A tryptophan lies on one of the strands of this binding site, offering a broad aromatic face amid aliphatic and charged side chains. It belongs to the target, the epsilon subunit of a bacterial F0F1 ATP synthase, and the binder is an antibody Fv.

Target sequence: MDLLNITIITPESREEKLVATSLIVPLEDGYWGILPRHMNMVATMKSGKITAKTEKGELVYNVSDGWIEVFHDRIIILTTDFKKVQ

Starting Fv: VH: EVQLVESGAEVKKPGASVKVSCKASGYYLSIAIIHWVRQAPGQRLEWMGWIALGGGFKKYSQKFQDRVTITRDTSASTAYMELSSLRSEDTAIYYCARRKLDPLRPGFYPFINALYYWGQGTLVTVSS VL: QSALTQPASVSGSPGQSITISCTGTSSDIGKYDIVSWFQQHPGKAPKLMLYDVSKRPSGVSSRFSGSKSGNTASLTISGLQAEDEADYYCSSEVDDYIYVFGGGTKLTVL

Co-folded model of the target and the binder:
């Protein structure tokens, strides 16, 4: 099973790491799903929720504006703030 | 056209600080990440850290984190690298560099994940 | 802290092929396909020759090719020419979006 390696970073260098089978993110024009082996890209994000499906369940974070960088299975989310929600 | 233009050469004494600037031009500056890389005479390239011009997200090399401060001025499209408590072994050329983005549509940027664009380098000499 | 290991020097004659190795760990070269190669002539900034292990930027000759096996990446230059004489550096990303370079390899064309 291929997994996404996700890091969420703020300008104050606060960060969180997680591993997921899929990720849903709030892009400018709507929510977008990312699976392993996704194309490499940088995309701008709007405030909203990210949803990560993990082997132990679903993790949800509220995020602010920023962008996401996808390189194969490595994902970095740059956001001004984030907070875990259940 | 993407360009990275660095500030001029500096001569410093041990214990001083130096602040090098890197003015970026071209496309997609709000999501541009500027890397700082140095090279002492006859030595390898060393990665020092990066900063995002739009938002100030940053990372530092573990080696330099106690002495380096990387900042930016978004309105001037300029990144700065300040290295404090200079020693003679800090004599080096300091480069800034960034990746190349290839937009498909607004907000969606395929990219070359490598340091594609380089500044001309700033020589900092630390001597008594 | 981490560094990628390259041979200090390699040499070849015009027309020959040479290969420069770059050895890292499972945390960098062995983890993702984030491997770049730079050519640096004296007094100049590095120039990107390869990225993503094996992809060439526009304007880079097809004589330059790259590969990776496990924790070792390789740069191969075929049809060696005098202007290929330079220093060559590999780079990769270590965990947490942190970058490392190799020690550099001086290529001499005899």

Every structure and binding effect here is computed, and none is measured. Numbering runs sequentially along each chain, without an antibody scheme. Binder residues are marked heavy or light, and all others are the target's. Each round is compared with the incumbent, the best design so far.

Round 1. What does heavy p.Phe57Thr / light p.Asp96Glu do to the starting design?

Prediction: The pair ranks worse. Heavy Phe57, in CDR-H2, spans Ile9, Thr10, Pro11, Trp67, Leu78 and Thr79, whereas threonine reaches only the first three. Light Glu96 keeps the salt bridge to Lys17 and adds a hydrogen bond to Thr7, so the lost ring is the likelier cause.

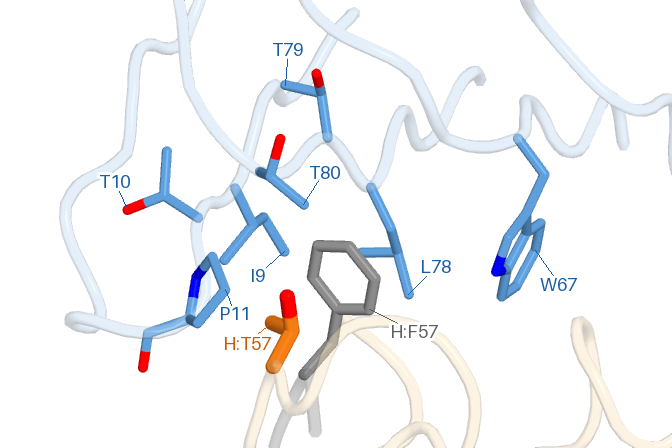
Heavy p.Phe57Thr is shown with the old side chain gray, the new one orange, and target residues including Pro11 and Trp67 blue. Throughout, dashed lines are the polar contacts of just the one model drawn; the text follows the consensus of the predictions, so the two can differ.

Round 2. How does heavy p.Tyr109Asn / light p.Tyr32Asp fare?

Prediction: The modelled interface deteriorates. Heavy Tyr109 lies against Val42 and shares a backbone hydrogen bond with it, while asparagine meets Trp67 in a shifted pose. Light Asp32 gives up the tyrosine's contact with Arg74, and heavy Gly107 loses its backbone bond to Thr44. Either swap could be responsible.

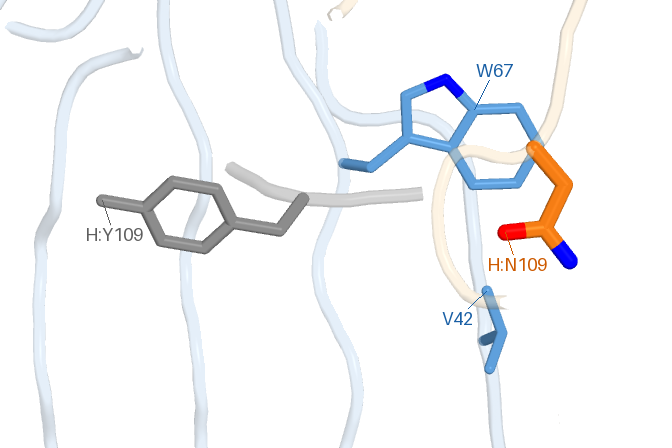
Heavy p.Tyr109Asn appears beside Val42 and Trp67, with the old binder laid onto the new pose.

Round 3. What follows from heavy p.Phe108Trp / p.Tyr109Ile?

Prediction: The ranking hardly moves, and the incumbent stays. Heavy Trp108 covers Trp32, Met41 and Ala43 just as phenylalanine does, so the larger ring finds no new partner. Heavy Ile109 loses side-chain packing with Val42 but retains the backbone bond, which needs no ring.

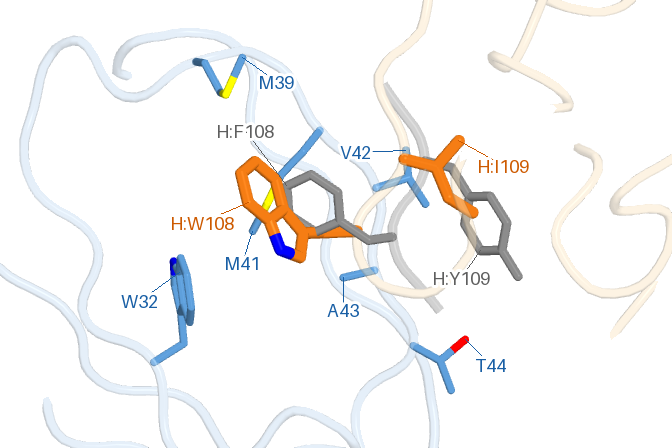
Heavy p.Phe108Trp / p.Tyr109Ile is drawn with Trp32, Met41, Val42 and Ala43.

Round 4. Where does heavy p.Lys58Thr / p.Phe108Val / p.Asn113Leu place?

Prediction: It scores below the incumbent. Heavy Thr58 lacks the lysine's hydrogen bond to the Pro11 backbone, and heavy Val108 only grazes the patch around Trp32 and Met41. Heavy Leu113 preserves contact with Phe71. The two losses may contribute, but neither is isolated.

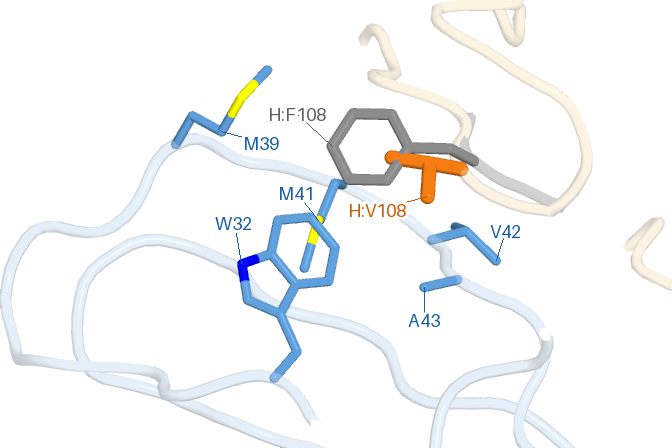
Trp32, Met41 and Ala43 are shown near heavy p.Phe108Val.

Round 5. What about heavy p.Ser30Arg / p.Phe108Val / light p.Ile34Thr?

Prediction: The set is computed to be roughly neutral and is not kept. Heavy Val108 holds only Met41, light Thr34 keeps Phe71 but releases Arg74, and heavy Arg30 skims Thr44 and Trp67. New packing between heavy Leu101 and Val42 may offset the losses.

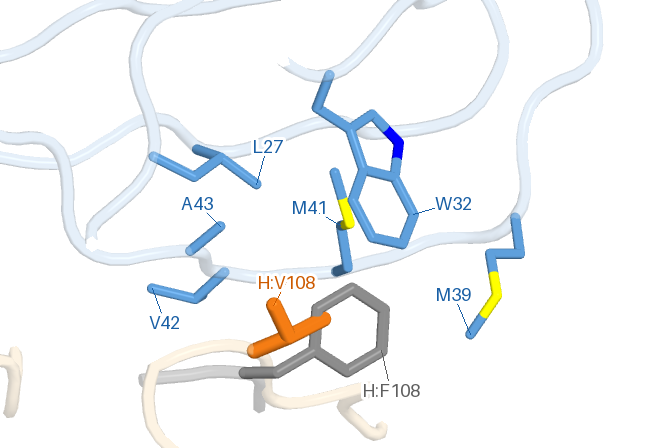
Heavy p.Phe108Val is seen with Leu27, Trp32 and Met41.

Round 6. How does heavy p.Arg99Asn / p.Tyr109Phe compare?

Prediction: It is predicted to weaken binding greatly. Heavy Phe109 preserves both the packing and the backbone bond with Val42. Heavy Asn99, shorter and uncharged, loses the arginine's salt bridge to Glu69, and heavy Lys58 lets go of Pro11. Suspicion falls on heavy position 99 in this setting, though that does not establish that the bridge is required.

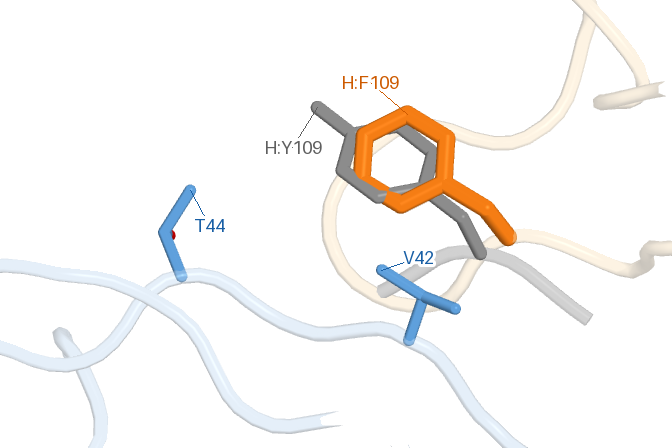
Val42 and Thr44 accompany heavy p.Tyr109Phe.

Round 7. What is the effect of heavy p.Ile31Val / p.Tyr109Val / p.Asn113Ile?

Prediction: The design is about level with the incumbent, which remains. Heavy Val109 loses its hold on Val42, and heavy Ile113 leaves Phe71. Possibly in compensation, heavy Val31 touches Val42 as well as Trp67, and light Asp95 gains a salt bridge to Lys17.

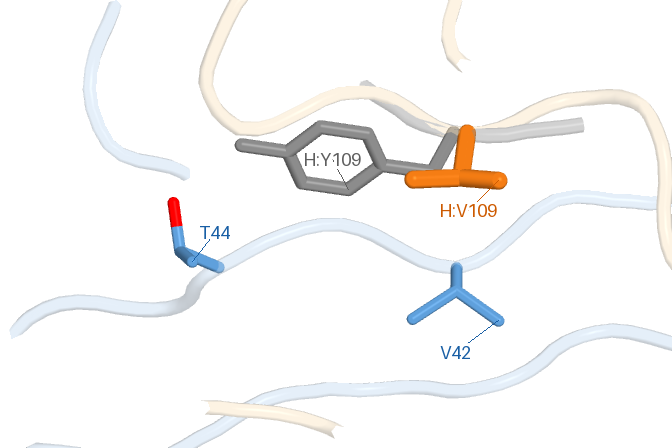
Heavy p.Tyr109Val is pictured next to Val42 and Thr44.

Round 8. What happens with heavy p.Ile31Val / p.Phe57Val / light p.Ile34Leu?

Prediction: The trio ranks far worse. The binder cannot be placed reliably, so there are no new contacts to interpret. The original heavy residues both touch Trp67, and light Ile34 meets Phe71 and Arg74. Disturbing both areas together may be too much.

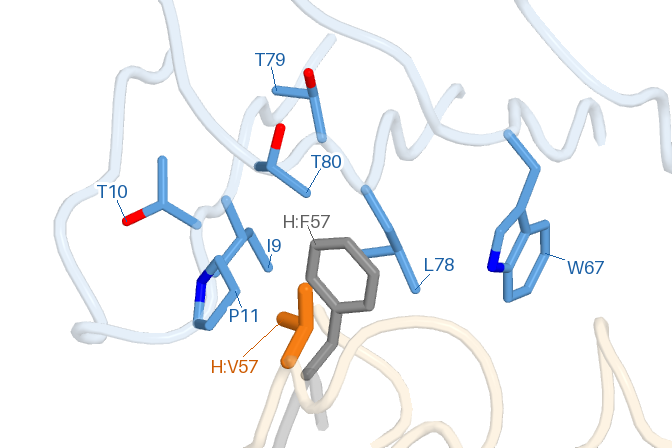
Heavy p.Phe57Val is displayed with Ile9, Pro11, Trp67 and Leu78.

Round 9. How does the model treat heavy p.Arg99Tyr / light p.Asp96Glu / p.Tyr97Phe?

Prediction: The combination is computed to be strongly unfavorable. Glu69 loses both its salt bridge from heavy Arg99 and its hydrogen bond from light Tyr97. Light Phe97 retains only Ile76, while light Glu96 still pairs with Lys17. Stripping two polar partners from an interface carboxylate is a plausible cost.

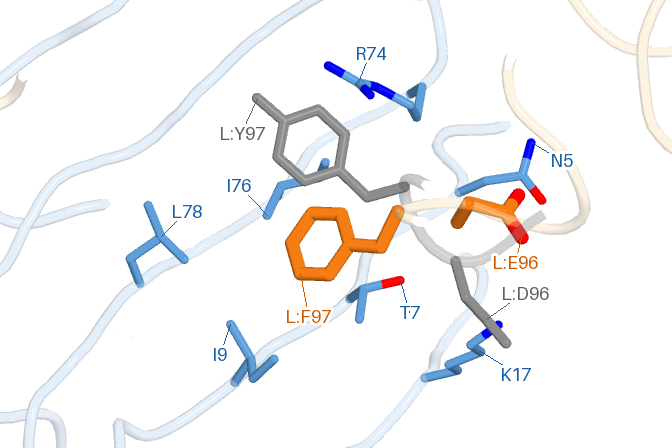
Light p.Asp96Glu / p.Tyr97Phe appears with Thr7, Lys17, Arg74 and Ile76.

Round 10. What comes of heavy p.Ser30Arg / p.Phe108Ile?

Prediction: The pair scores above the incumbent and replaces it. Heavy Ile108 keeps Trp32 and Met41 while giving up Ala43, so a branched aliphatic group seems sufficient for this nonpolar patch. Heavy Arg30, like serine, only brushes Trp67. Elsewhere, heavy Leu101 gains Val42, and light Asp96 no longer lies near the like-charged Glu15. Neither swap can take sole credit.

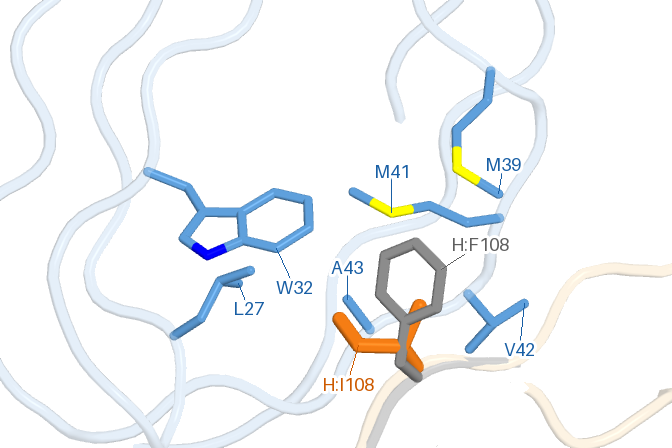
Heavy p.Phe108Ile is shown among Leu27, Trp32, Met41 and Ala43.

Round 11. Where does light p.Asp95Ala / p.Tyr97Leu leave the design?

Prediction: The modelled interface improves, and both CDR-L3 swaps carry forward. In the incumbent, light Tyr97 touches Thr7 and Ile76 and hydrogen-bonds to Glu15. Leucine keeps just Ile76, and light Ala95 sheds only a marginal contact with Lys17. Heavy Trp50 now reaches Leu78 and light Asp96 bonds to Thr7, suggesting that the smaller side chains let their neighbors settle.

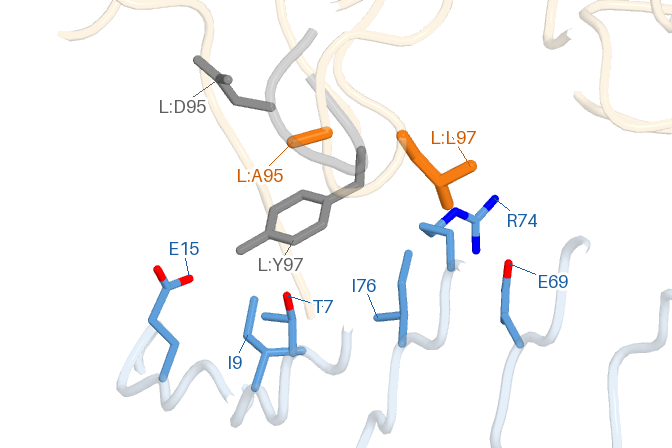
Thr7, Glu15 and Ile76 are drawn around light p.Asp95Ala / p.Tyr97Leu.

Round 12. What does heavy p.Ile31Val / light p.Leu97Tyr bring?

Prediction: It is predicted to weaken binding. The restored tyrosine adds Glu69 and Arg74 to its Ile76 contact, and heavy Val31 adds Val42. However, heavy Trp50, Lys58 and Leu101 lose Leu78, Pro11 and Val42, respectively. Local gains appear to come at the expense of the wider fit.

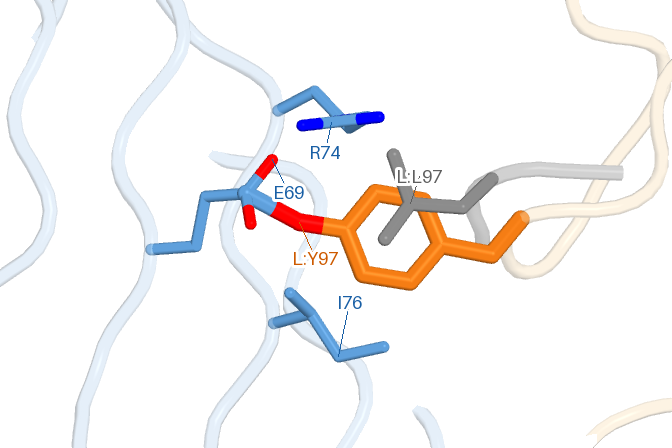
Light p.Leu97Tyr is seen beside Glu69, Arg74 and Ile76.

Round 13. How does heavy p.Gly55Leu / light p.Asp33Leu rank?

Prediction: It ranks about the same and is set aside. Heavy Leu55 reaches Trp67, where glycine offers no side chain, while light Leu33 loses the aspartate's faint contact with Phe71 and His72. The salt bridge from light Glu93 to Arg74 also disappears, perhaps cancelling the added packing.

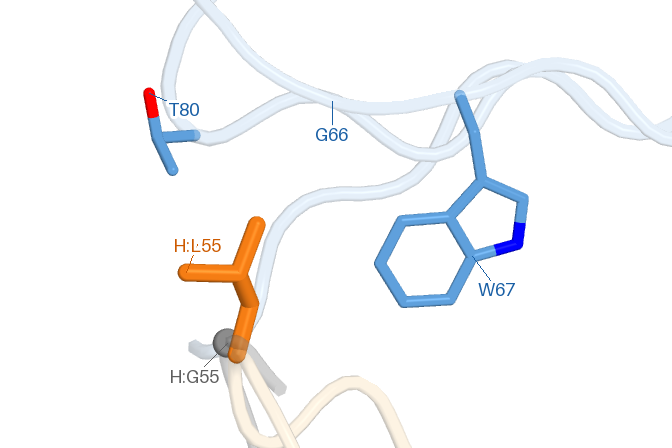
Heavy p.Gly55Leu is pictured with Gly66, Trp67 and Thr80.

Round 14. What results from heavy p.Phe57Val / p.Arg105Glu?

Prediction: These swaps are computed to be unfavorable. Heavy Val57 retains Ile9, Thr10, Pro11 and Leu78 but falls short of Trp67 and Thr79. Charge reversal at heavy position 105 removes a salt bridge to Asp29. Either could matter, though the shortened reach echoes round 1.

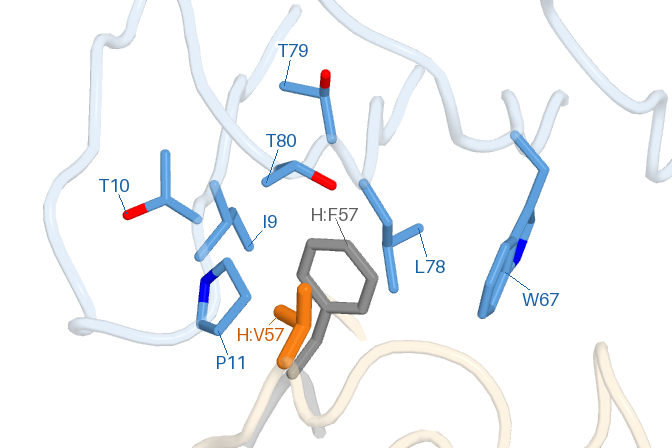
Pro11, Trp67, Leu78 and Thr79 are shown with heavy p.Phe57Val.

Round 15. How does the interface respond to heavy p.Pro103Arg / p.Pro110Asp / p.Phe111Val?

Prediction: The set is predicted to strengthen binding and becomes the incumbent. Heavy Val111 keeps Val42 and Phe71 while giving up Asn40, Met41 and Val70. Neither heavy Arg103 nor heavy Asp110 makes a lasting contact, although light Asp33 gains a backbone hydrogen bond to His72. The contacts explain little here, but replacing two prolines might let CDR-H3 relax.

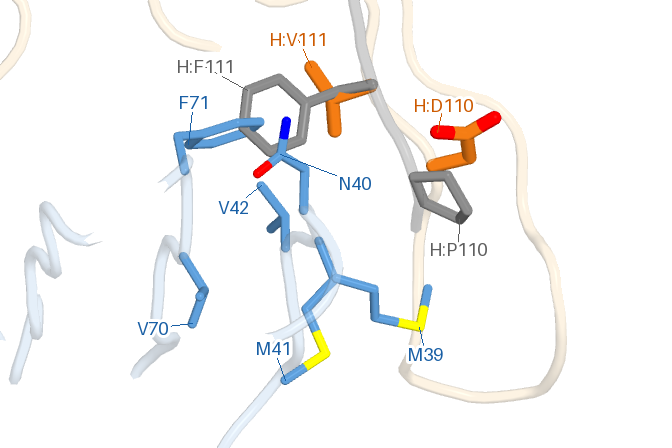
Heavy p.Pro110Asp / p.Phe111Val appears with Asn40, Met41, Val42 and Phe71.

Round 16. What does heavy p.Arg99Asp / p.Asn113Asp do?

Prediction: Computed binding is essentially unchanged, so the incumbent stands. Heavy Asp99 trades the Glu69 salt bridge for a like-charge approach, and heavy Asp113 leaves Phe71. New contacts from heavy Val111 to Met41 and light Asp52 to Asn40 may compensate. The bridge appears dispensable in this setting.

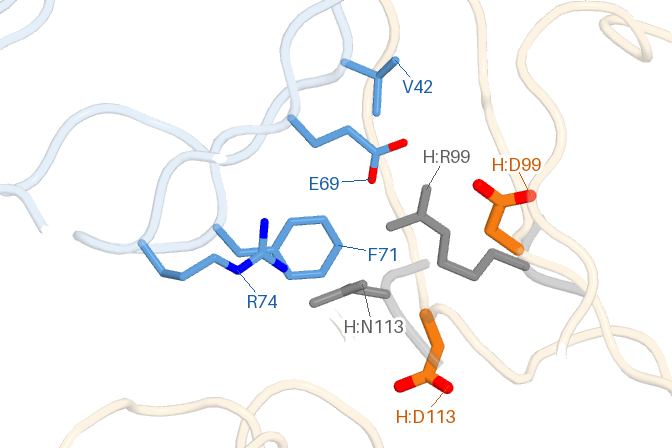
Heavy p.Arg99Asp / p.Asn113Asp is drawn near Glu69, Phe71 and Arg74.

Round 17. Where does heavy p.Ile33Thr / light p.Leu97Met land?

Prediction: It roughly ties with the incumbent and is not adopted. Light Met97 keeps Ile76 and adds Glu69, while heavy Thr33 loses only glancing contacts with Trp67 and Glu69. Methionine seems an adequate nonpolar substitute for leucine.

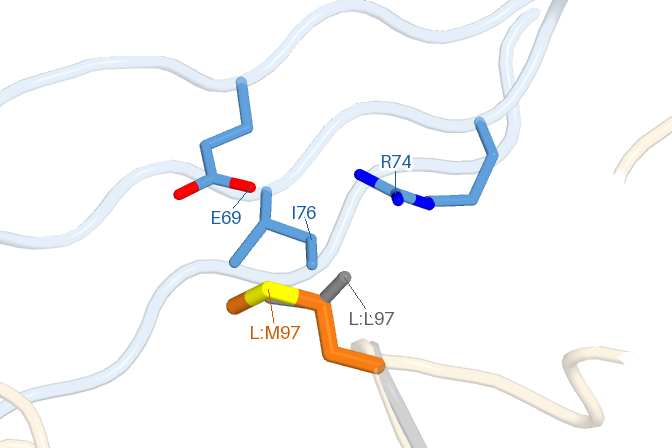
Glu69, Arg74 and Ile76 accompany light p.Leu97Met.

The best design overall comes from round 15 and ranks far better than the start, with a confidently predicted interface. It carries heavy p.Ser30Arg / p.Pro103Arg / p.Phe108Ile / p.Pro110Asp / p.Phe111Val and light p.Asp95Ala / p.Tyr97Leu.

Final Fv: VH: EVQLVESGAEVKKPGASVKVSCKASGYYLRIAIIHWVRQAPGQRLEWMGWIALGGGFKKYSQKFQDRVTITRDTSASTAYMELSSLRSEDTAIYYCARRKLDRLRPGIYDVINALYYWGQGTLVTVSS VL: QSALTQPASVSGSPGQSITISCTGTSSDIGKYDIVSWFQQHPGKAPKLMLYDVSKRPSGVSSRFSGSKSGNTASLTISGLQAEDEADYYCSSEVADLIYVFGGGTKLTVL

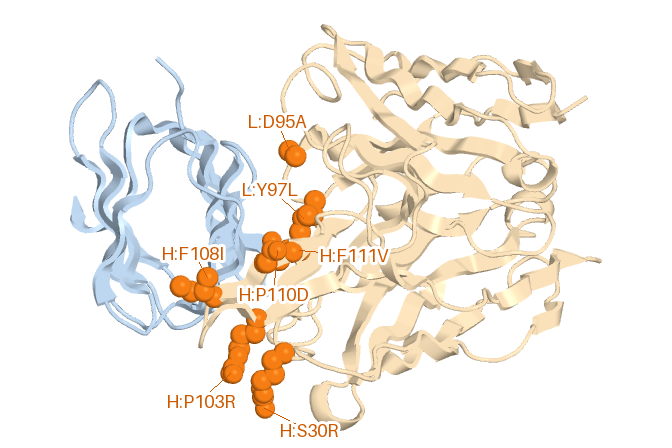
The whole final complex shows the target in pale blue and the binder in pale orange, with side chains that differ from the start as orange spheres.

The predictions favor a binder with a broad aromatic side chain at heavy position 57, reaching from Pro11 to Trp67, supported by heavy Ile31, Trp50 and Ala52. Elsewhere they favor moderate aliphatic groups: heavy Ile108 against Trp32, heavy Val111 against Val42 and Phe71, and light Leu97 against Ile76. Each preference is inferred from grouped swaps.

Around this packing, the favored design keeps backbone bonds from heavy Gly107 and Tyr109 to Thr44 and Val42. It also pairs heavy Lys59 with Glu15, heavy Arg99 with Glu69, light Glu93 with Arg74, and light Asp96 with Lys17. The predictions discourage shrinking heavy Phe57 or putting small polar residues at heavy 109 and light 32 together. Replacing heavy Arg99 is risky, since asparagine and tyrosine accompany large drops, although aspartate is tolerated in a later design. Extra bulk offers no predicted advantage when it costs contacts elsewhere.